Nanobody variants against an Actinomycetota tyrosine phosphatase domain protein

The starting design is a nanobody (VHH) that lays its framework face and loops against helices of the target, a tyrosine-specific protein phosphatase domain-containing protein from Actinomycetota. All structures and outcomes here are computed predictions, and none comes from an experiment.

Starting design: EVQLVESGGGQVETGGSLRLSCQASGSTFSSYNMAWFRQRPGKEREFVATITASRGITTYGSSVKGRFTISRDNAKSTVYLQMNSLKPEDTAVYYCYARLGDSSSWGQGTQVTVSS

Target: MSTWFRTYGFADVLDGLLIGAYPLDAEDVAMLEWVGVQRILNLVEDREYDFAQRGVIESALADAGIQECRLALTDYGGLSPDELEAAVQAVLAWLEEGLRTYVHCRAGWQRSAAVAAGVIALRDGIDIDDALAAVQRRKPSADPLPHQREDLRRWWEGRKPATRPRADGAR

Predicted complex (target, then binder):
Amino acid sequence: MSTWFRTYGFADVLDGLLIGAYPLDAEDVAMLEWVGVQRILNLVEDREYDFAQRGVIESALADAGIQECRLALTDYGGLSPDELEAAVQAVLAWLEEGLRTYVHCRAGWQRSAAVAAGVIALRDGIDIDDALAAVQRRKPSADPLPHQREDLRRWWEGRKPATRPRADGAR
Amino acid sequence: EVQLVESGGGQVETGGSLRLSCQASGSTFSSYNMAWFRQRPGKEREFVATITASRGITTYGSSVKGRFTISRDNAKSTVYLQMNSLKPEDTAVYYCYARLGDSSSWGQGTQVTVSS
């Protein structure tokens, strides 16, 4: 494994769902194949990659039969509700098909942890802060930035039915 | 820092074979992941093959899989690309590439020309 992938690692945070660091070489991809990963949601921006690394990884993923979907989220940036929704729904769809799914950002600490929390919250019907705590119990290094936590809460609140009367009658 | 020098390029007929060599000098070769890239006329540089340092895991670009074989000899600090069943579309400058963590190096390239 690459030094980066060994250092930052990956963990199961839900049955069939893993989060972690981005793979950097064919050995990292072989490890993901070995643990049974079938789908990758890649949250890394193009500018975070060297083009040589992308070429190596794309070919290694093809050899492993791992399907990758790219949905870049800004590194250290805010988490837009539309991007969070798209990421969470993509993961839920694969989990419903029984596919072992790997969600990664660069280190596996921030963006992927937020997406995994969203998945757990929706699947288990629990509050978003409790879902993030569940992620952190399995991967203690998972630590979205304060503004990313607030964006995650905002996304979650925007999905809830109104708990008190509102003029628009949201459900 | 590792320095890389390719050799073994040249002209060959369709269906022929060539073996490229890349000699490394400088740092510890055995710790580097090695790869070949190529730049075809009018195209961007593209991945061809890699071999990892640790376990010797190989992977290939889809257009060369089954025809090309990458190998390494750590005792000679050399990586090879055996190219079989060559096609005119394999005509390119072939580059050796080495990576260790954030450190990477490119060779100068060697021309391969496959005639009809």

Numbering is sequential along each chain, with no antibody scheme. Residues belong to the binder unless assigned to the target.

Framework residues Phe37, Arg45 and Trp106 surround target Phe51, while Phe47 covers target Gly55, Val56 and Ser59. Thr59 and Lys65 engage target Asp63. CDR2 gathers around target Ala26 and Glu27, Asn33 hydrogen-bonds to target Asp25, and CDR3 reaches target Asp50, Ala52 and Gln53. Each variant is built on, and compared with, the best so far, called the working design.

Variant 1. What does Leu100Asp do at a CDR3 position with no steady target contact? Result: The edit is computed to be favorable and is carried forward. Asp100 finds no lasting partner either. In CDR2, Ser54 gains a hydrogen bond to target Glu27, while Thr52 slips off target Ala26. A charged side chain may suit an exposed position better than leucine, but no direct contact explains the gain.

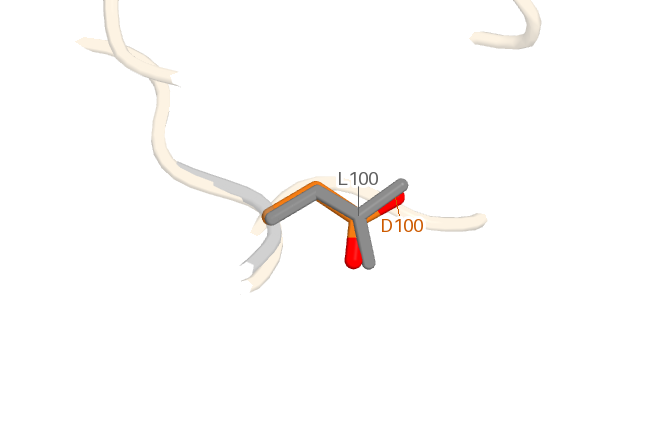
Leu100Asp, with the old side chain gray and the new one orange; target residues, blue in these close-ups, are too distant to appear here. Throughout, dashed lines are the polar contacts of just the one model drawn; the discussion ignores those that don't recur across predictions.

Variant 2. How does Ile57Leu + Ser103Thr fare, when Ile57 in CDR2 rests against target Ala26 and Glu27 and Ser103 in CDR3 has no steady contact? Result: The pair is computed to be unfavorable. Leu57 keeps only the Glu27 contact, and Thr103 gains none. Isoleucine's branching may fit better beside target Ala26, though neither edit is tested alone.

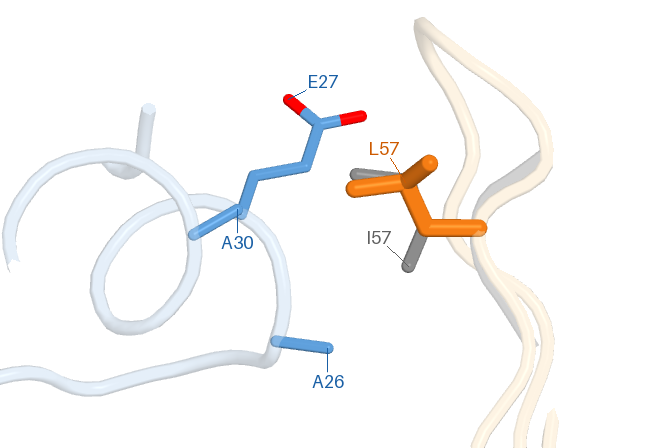
Ile57Leu near target Ala26, Glu27 and Ala30.

Variant 3. In CDR3, Tyr97 lies against target Ala52, and Arg99 forms a salt bridge with target Asp50 and touches target Gln53. What follows from Tyr97His + Arg99Leu? Result: This combination is computed to be strongly unfavorable, and the binder has no reliable placement. It shrinks a ring and removes a charge pair at once, so either edit could be responsible.

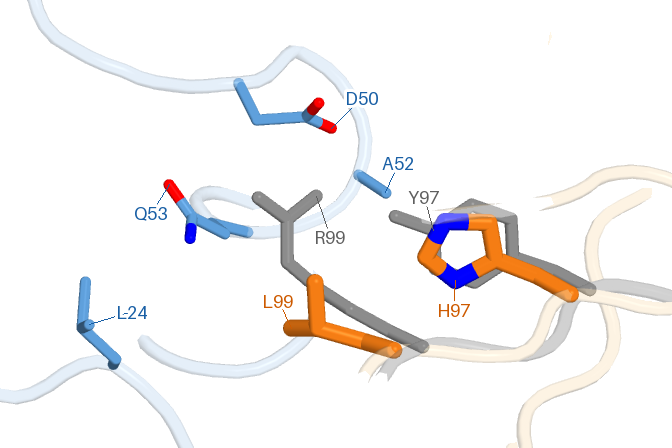
Tyr97His + Arg99Leu with target Leu24, Asp50, Ala52 and Gln53.

Variant 4. What happens with Tyr97Leu alone, which puts an aliphatic side chain in place of the ring against target Ala52? Result: The edit is computed to be strongly unfavorable, leaving the binding mode uncertain. With the rest of CDR3 as it stands, leucine apparently cannot supply the support that tyrosine gives.

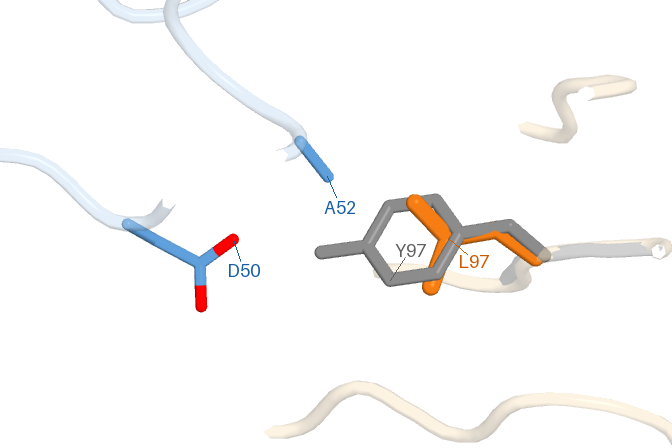
Tyr97Leu, overlaid on the working design's pose, near target Asp50 and Ala52.

Variant 5. How does Tyr97Asp, a short acid replacing that same ring on target Ala52, compare? Result: It too is computed to be strongly unfavorable, with no dependable pose. Aspartate offers little packing surface and may also be repelled by nearby target Asp50.

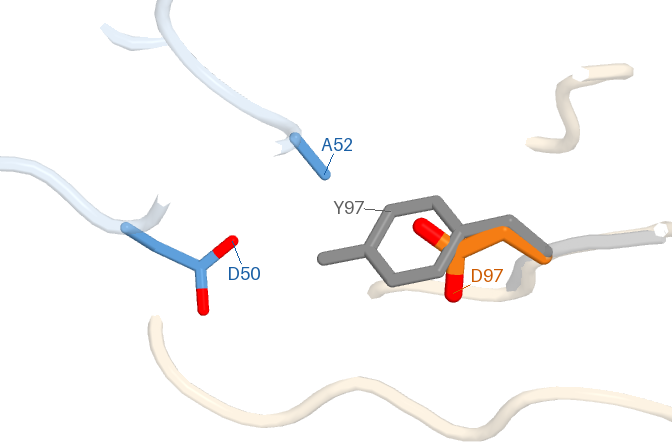
Tyr97Asp, overlaid on the working design's pose, near target Asp50 and Ala52.

Variant 6. Ile57Val + Tyr97Phe trims a carbon from the contact with target Ala26 and Glu27, and a hydroxyl from the ring on target Ala52. What is the effect? Result: These small edits are computed to be strongly unfavorable, and the complex cannot be modelled with confidence. The hydroxyl, isoleucine's reach or both may matter in this design.

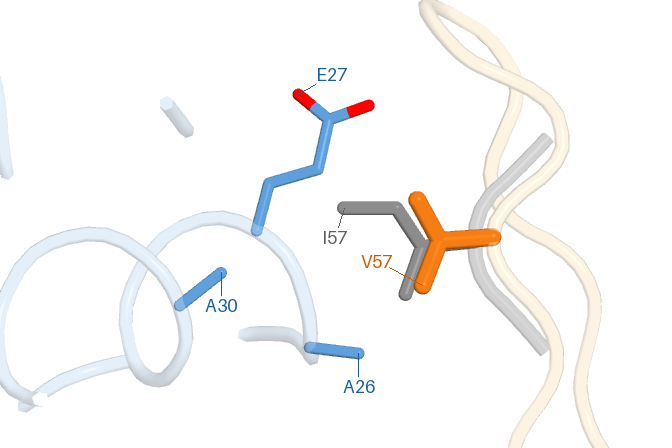
Ile57Val, overlaid on the working design's pose, near target Ala26, Glu27 and Ala30.

Variant 7. What about Ser54Gly + Tyr97Ile, where Ser54 hydrogen-bonds to target Glu27 and Tyr97 meets target Ala52? Result: Together they are computed to be strongly unfavorable, and no trustworthy pose emerges. Glycine removes a hydroxyl and may loosen CDR2, but variants 4 and 5 suggest that losing Tyr97 could be enough.

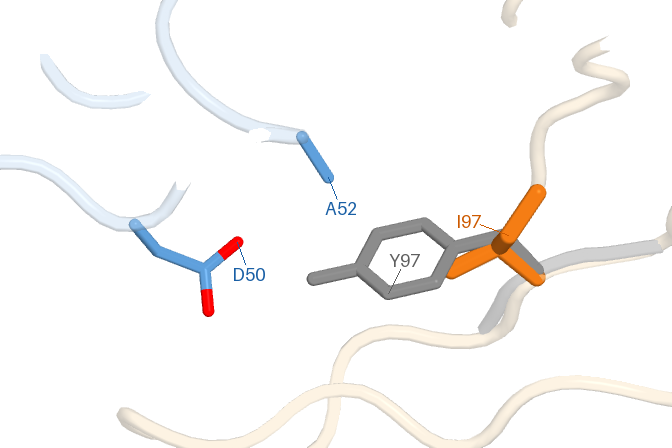
Tyr97Ile, overlaid on the working design's pose, near target Asp50 and Ala52.

Variant 8. In CDR2, Thr50 touches target Val56, while Arg55 lies along target Glu27 and hydrogen-bonds to it through the backbone. How does Thr50Ser + Arg55Leu do? Result: The variant is computed to be strongly unfavorable, with its position on the target unresolved. Serine lacks the methyl that may cover target Val56, and branched leucine may lie poorly along target Glu27. Their effects cannot be separated.

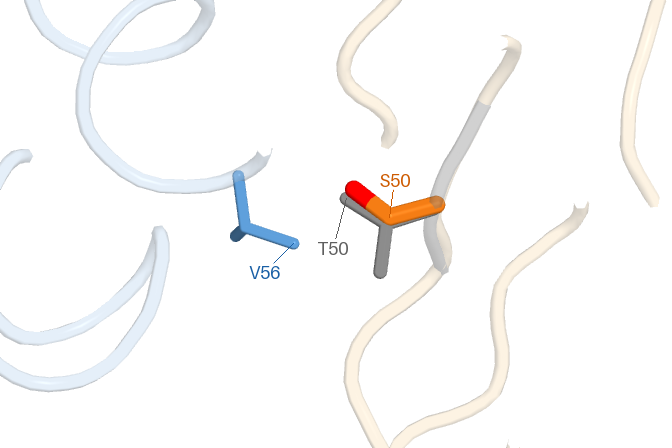
Thr50Ser, overlaid on the working design's pose, near target Val56.

Variant 9. Arg55Met + Arg99Tyr replaces two arginines, one along target Glu27 and the other contacting target Asp50 and Gln53. What comes of it? Result: The pair is computed to be favorable, and both edits enter the working design. Met55 keeps the packing and backbone hydrogen bond to target Glu27, so a positive charge seems unnecessary there. Tyr99 gives up the salt bridge and settles against target Val56. Thr52 regains target Ala26, while Ser54 loses the bond it had gained. Covering a nonpolar valine may be worth more than an exposed charge pair, though the credit cannot be divided.

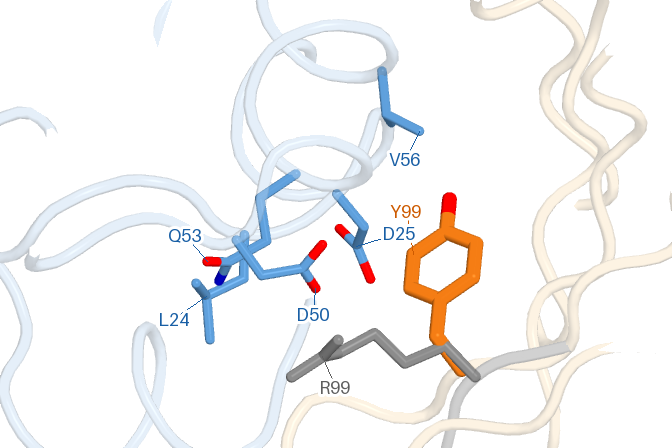
Arg99Tyr among target Leu24, Asp25, Asp50, Gln53 and Val56.

Variant 10. Asn33 in CDR1 hydrogen-bonds to target Asp25, and Thr52 in CDR2 touches target Ala26 and bonds to target Glu27. What does Asn33His + Thr52Glu do? Result: It is computed to be strongly unfavorable, and no convincing complex forms. A plausible cause is the new glutamate, which replaces a small hydrogen-bond donor with a negative charge beside two target acids.

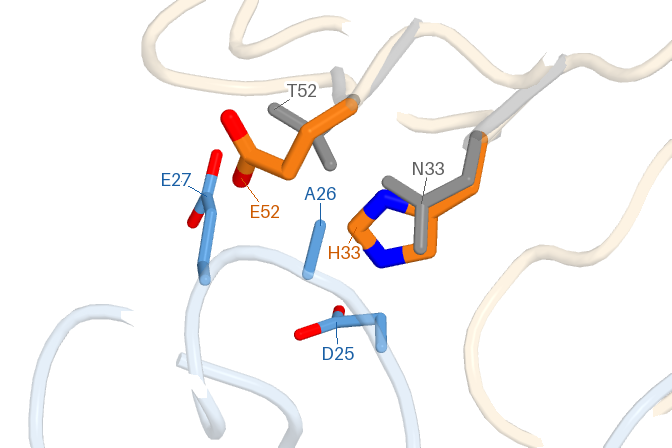
Asn33His + Thr52Glu, overlaid on the working design's pose, near target Asp25, Ala26 and Glu27.

Variant 11. How does Tyr97Leu + Asp100Glu fare, with Tyr97 on target Ala52 and Asp100 lacking a steady partner? Result: This pair is computed to be favorable, and both edits are kept. Leu97 only grazes target Ala52, and Trp106 leaves target Phe51. However, Glu100, one carbon longer than aspartate, hydrogen-bonds to both the backbone and side chain of target Thr3, and Asp102 gains a salt bridge with target Arg106. Tyr97Leu was costly in variant 4, so its effect depends on context. CDR3 may now draw enough support from positions 99, 100 and 102 to spare the ring.

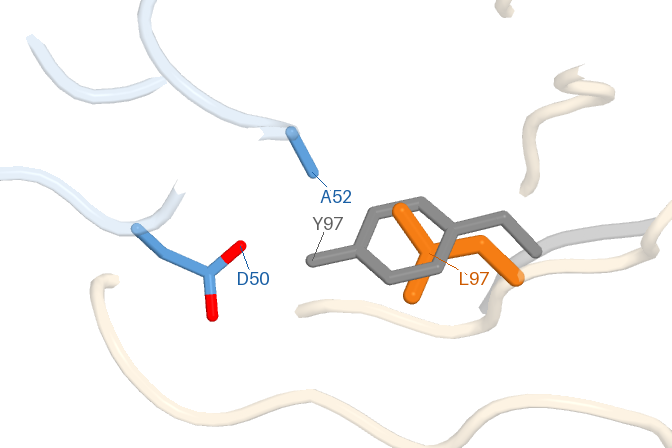
Tyr97Leu near target Asp50 and Ala52.

Variant 12. Glu100 holds target Thr3 through backbone and side chain. What follows when Glu100Leu restores the starting residue? Result: The reversal is computed to be strongly unfavorable. Leu100 makes no lasting contact, Tyr99 leaves target Val56, and Thr52 leaves target Ala26. This single edit suggests that the glutamate's hydrogen bonds help seat the wider interface.

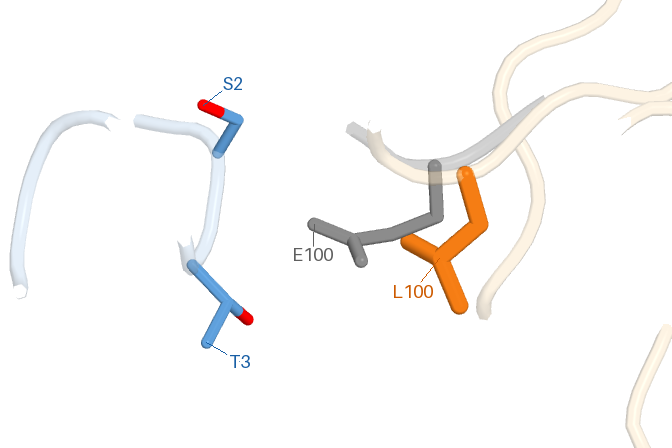
Glu100Leu near target Ser2 and Thr3.

Variant 13. And Glu100Tyr, which offers target Thr3 a ring and hydroxyl in place of that carboxylate? Result: Tyrosine is computed to be unfavorable, though less so than leucine. It rests on target Thr3 and hydrogen-bonds to it, but the backbone bond is gone. A carboxylate's two oxygens probably serve this site better than one hydroxyl.

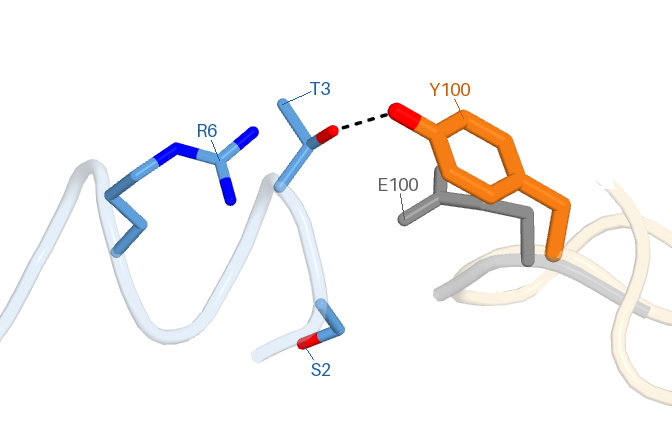
Glu100Tyr near target Ser2, Thr3 and Arg6.

Variant 14. What does Asn33His + Ala53Leu bring, given that Asn33 bonds to target Asp25 and Ala53 in CDR2 just brushes target Glu27? Result: The combination is computed to be unfavorable. His33 keeps the hydrogen bond and adds packing on target Asp25, while Leu53 still hardly reaches target Glu27. Elsewhere, Thr52 loses target Ala26, Tyr99 loses target Val56, and Asp102 loses target Arg106. Extra bulk at either position may shift the binder. That histidine can be accommodated here also points toward Thr52Glu as the larger problem in variant 10.

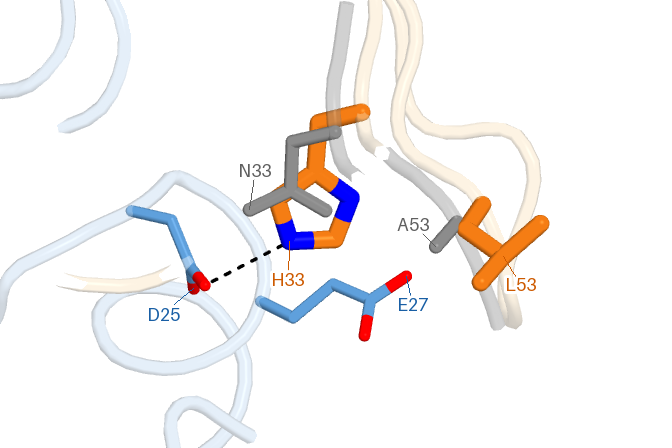
Asn33His + Ala53Leu near target Asp25 and Glu27.

Variant 15. Tyr99 covers target Val56, and Glu100 bonds to target Thr3. What happens with Tyr99Ala + Glu100Asn? Result: Shortening both is computed to be strongly unfavorable, with no reliable docking. Alanine probably cannot reach the valine, and asparagine lacks glutamate's length and charge, so two CDR3 anchors may fail together.

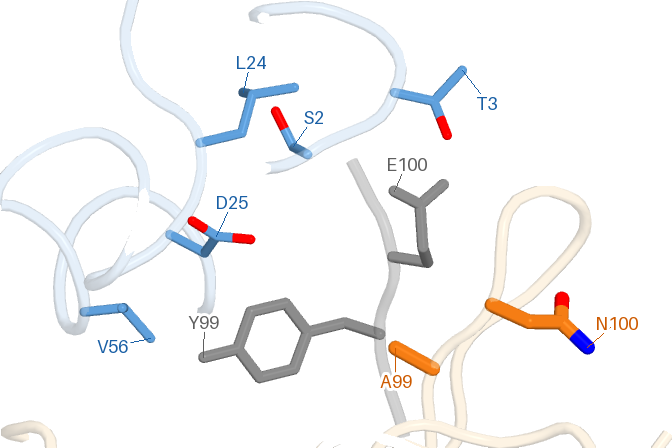
Tyr99Ala + Glu100Asn with target Ser2, Thr3, Leu24, Asp25 and Val56.

The best design overall is variant 11, which differs from the start by Arg55Met + Tyr97Leu + Arg99Tyr + Leu100Glu. Its interface is confidently modelled, and its predicted binding is far more favorable than the starting design's.

Final design: EVQLVESGGGQVETGGSLRLSCQASGSTFSSYNMAWFRQRPGKEREFVATITASMGITTYGSSVKGRFTISRDNAKSTVYLQMNSLKPEDTAVYYCLAYEGDSSSWGQGTQVTVSS

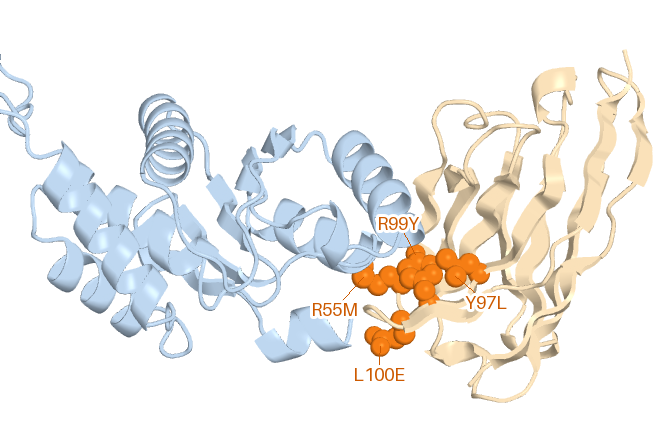
The final complex, with the target pale blue, the binder pale orange and the side chains that differ from the start as orange spheres.

Against this target, the predictions favor a CDR3 with an aromatic side chain at 99 over target Val56 and a glutamate at 100 reaching target Thr3. Asp102 pairs with target Arg106, and the Gly101 backbone bonds to target Gln53. Around target Asp25, Ala26 and Glu27, they favor compact polar residues (Asn33, Thr52 and Ser54) beside nonpolar Met55 and Ile57. The framework contacts of Phe37, Arg45 and Phe47 with the target helix running from Phe51 persist, as do the bonds from Thr59 and Lys65 to target Asp63, though none of these is varied.

The combinations tried argue against an acid at 52, added bulk at 33 and 53 together, and reshaping Ile57, while single edits argue against leucine or tyrosine in place of Glu100. The predictions also disfavor giving up Tyr97 unless CDR3 has other anchors on the target.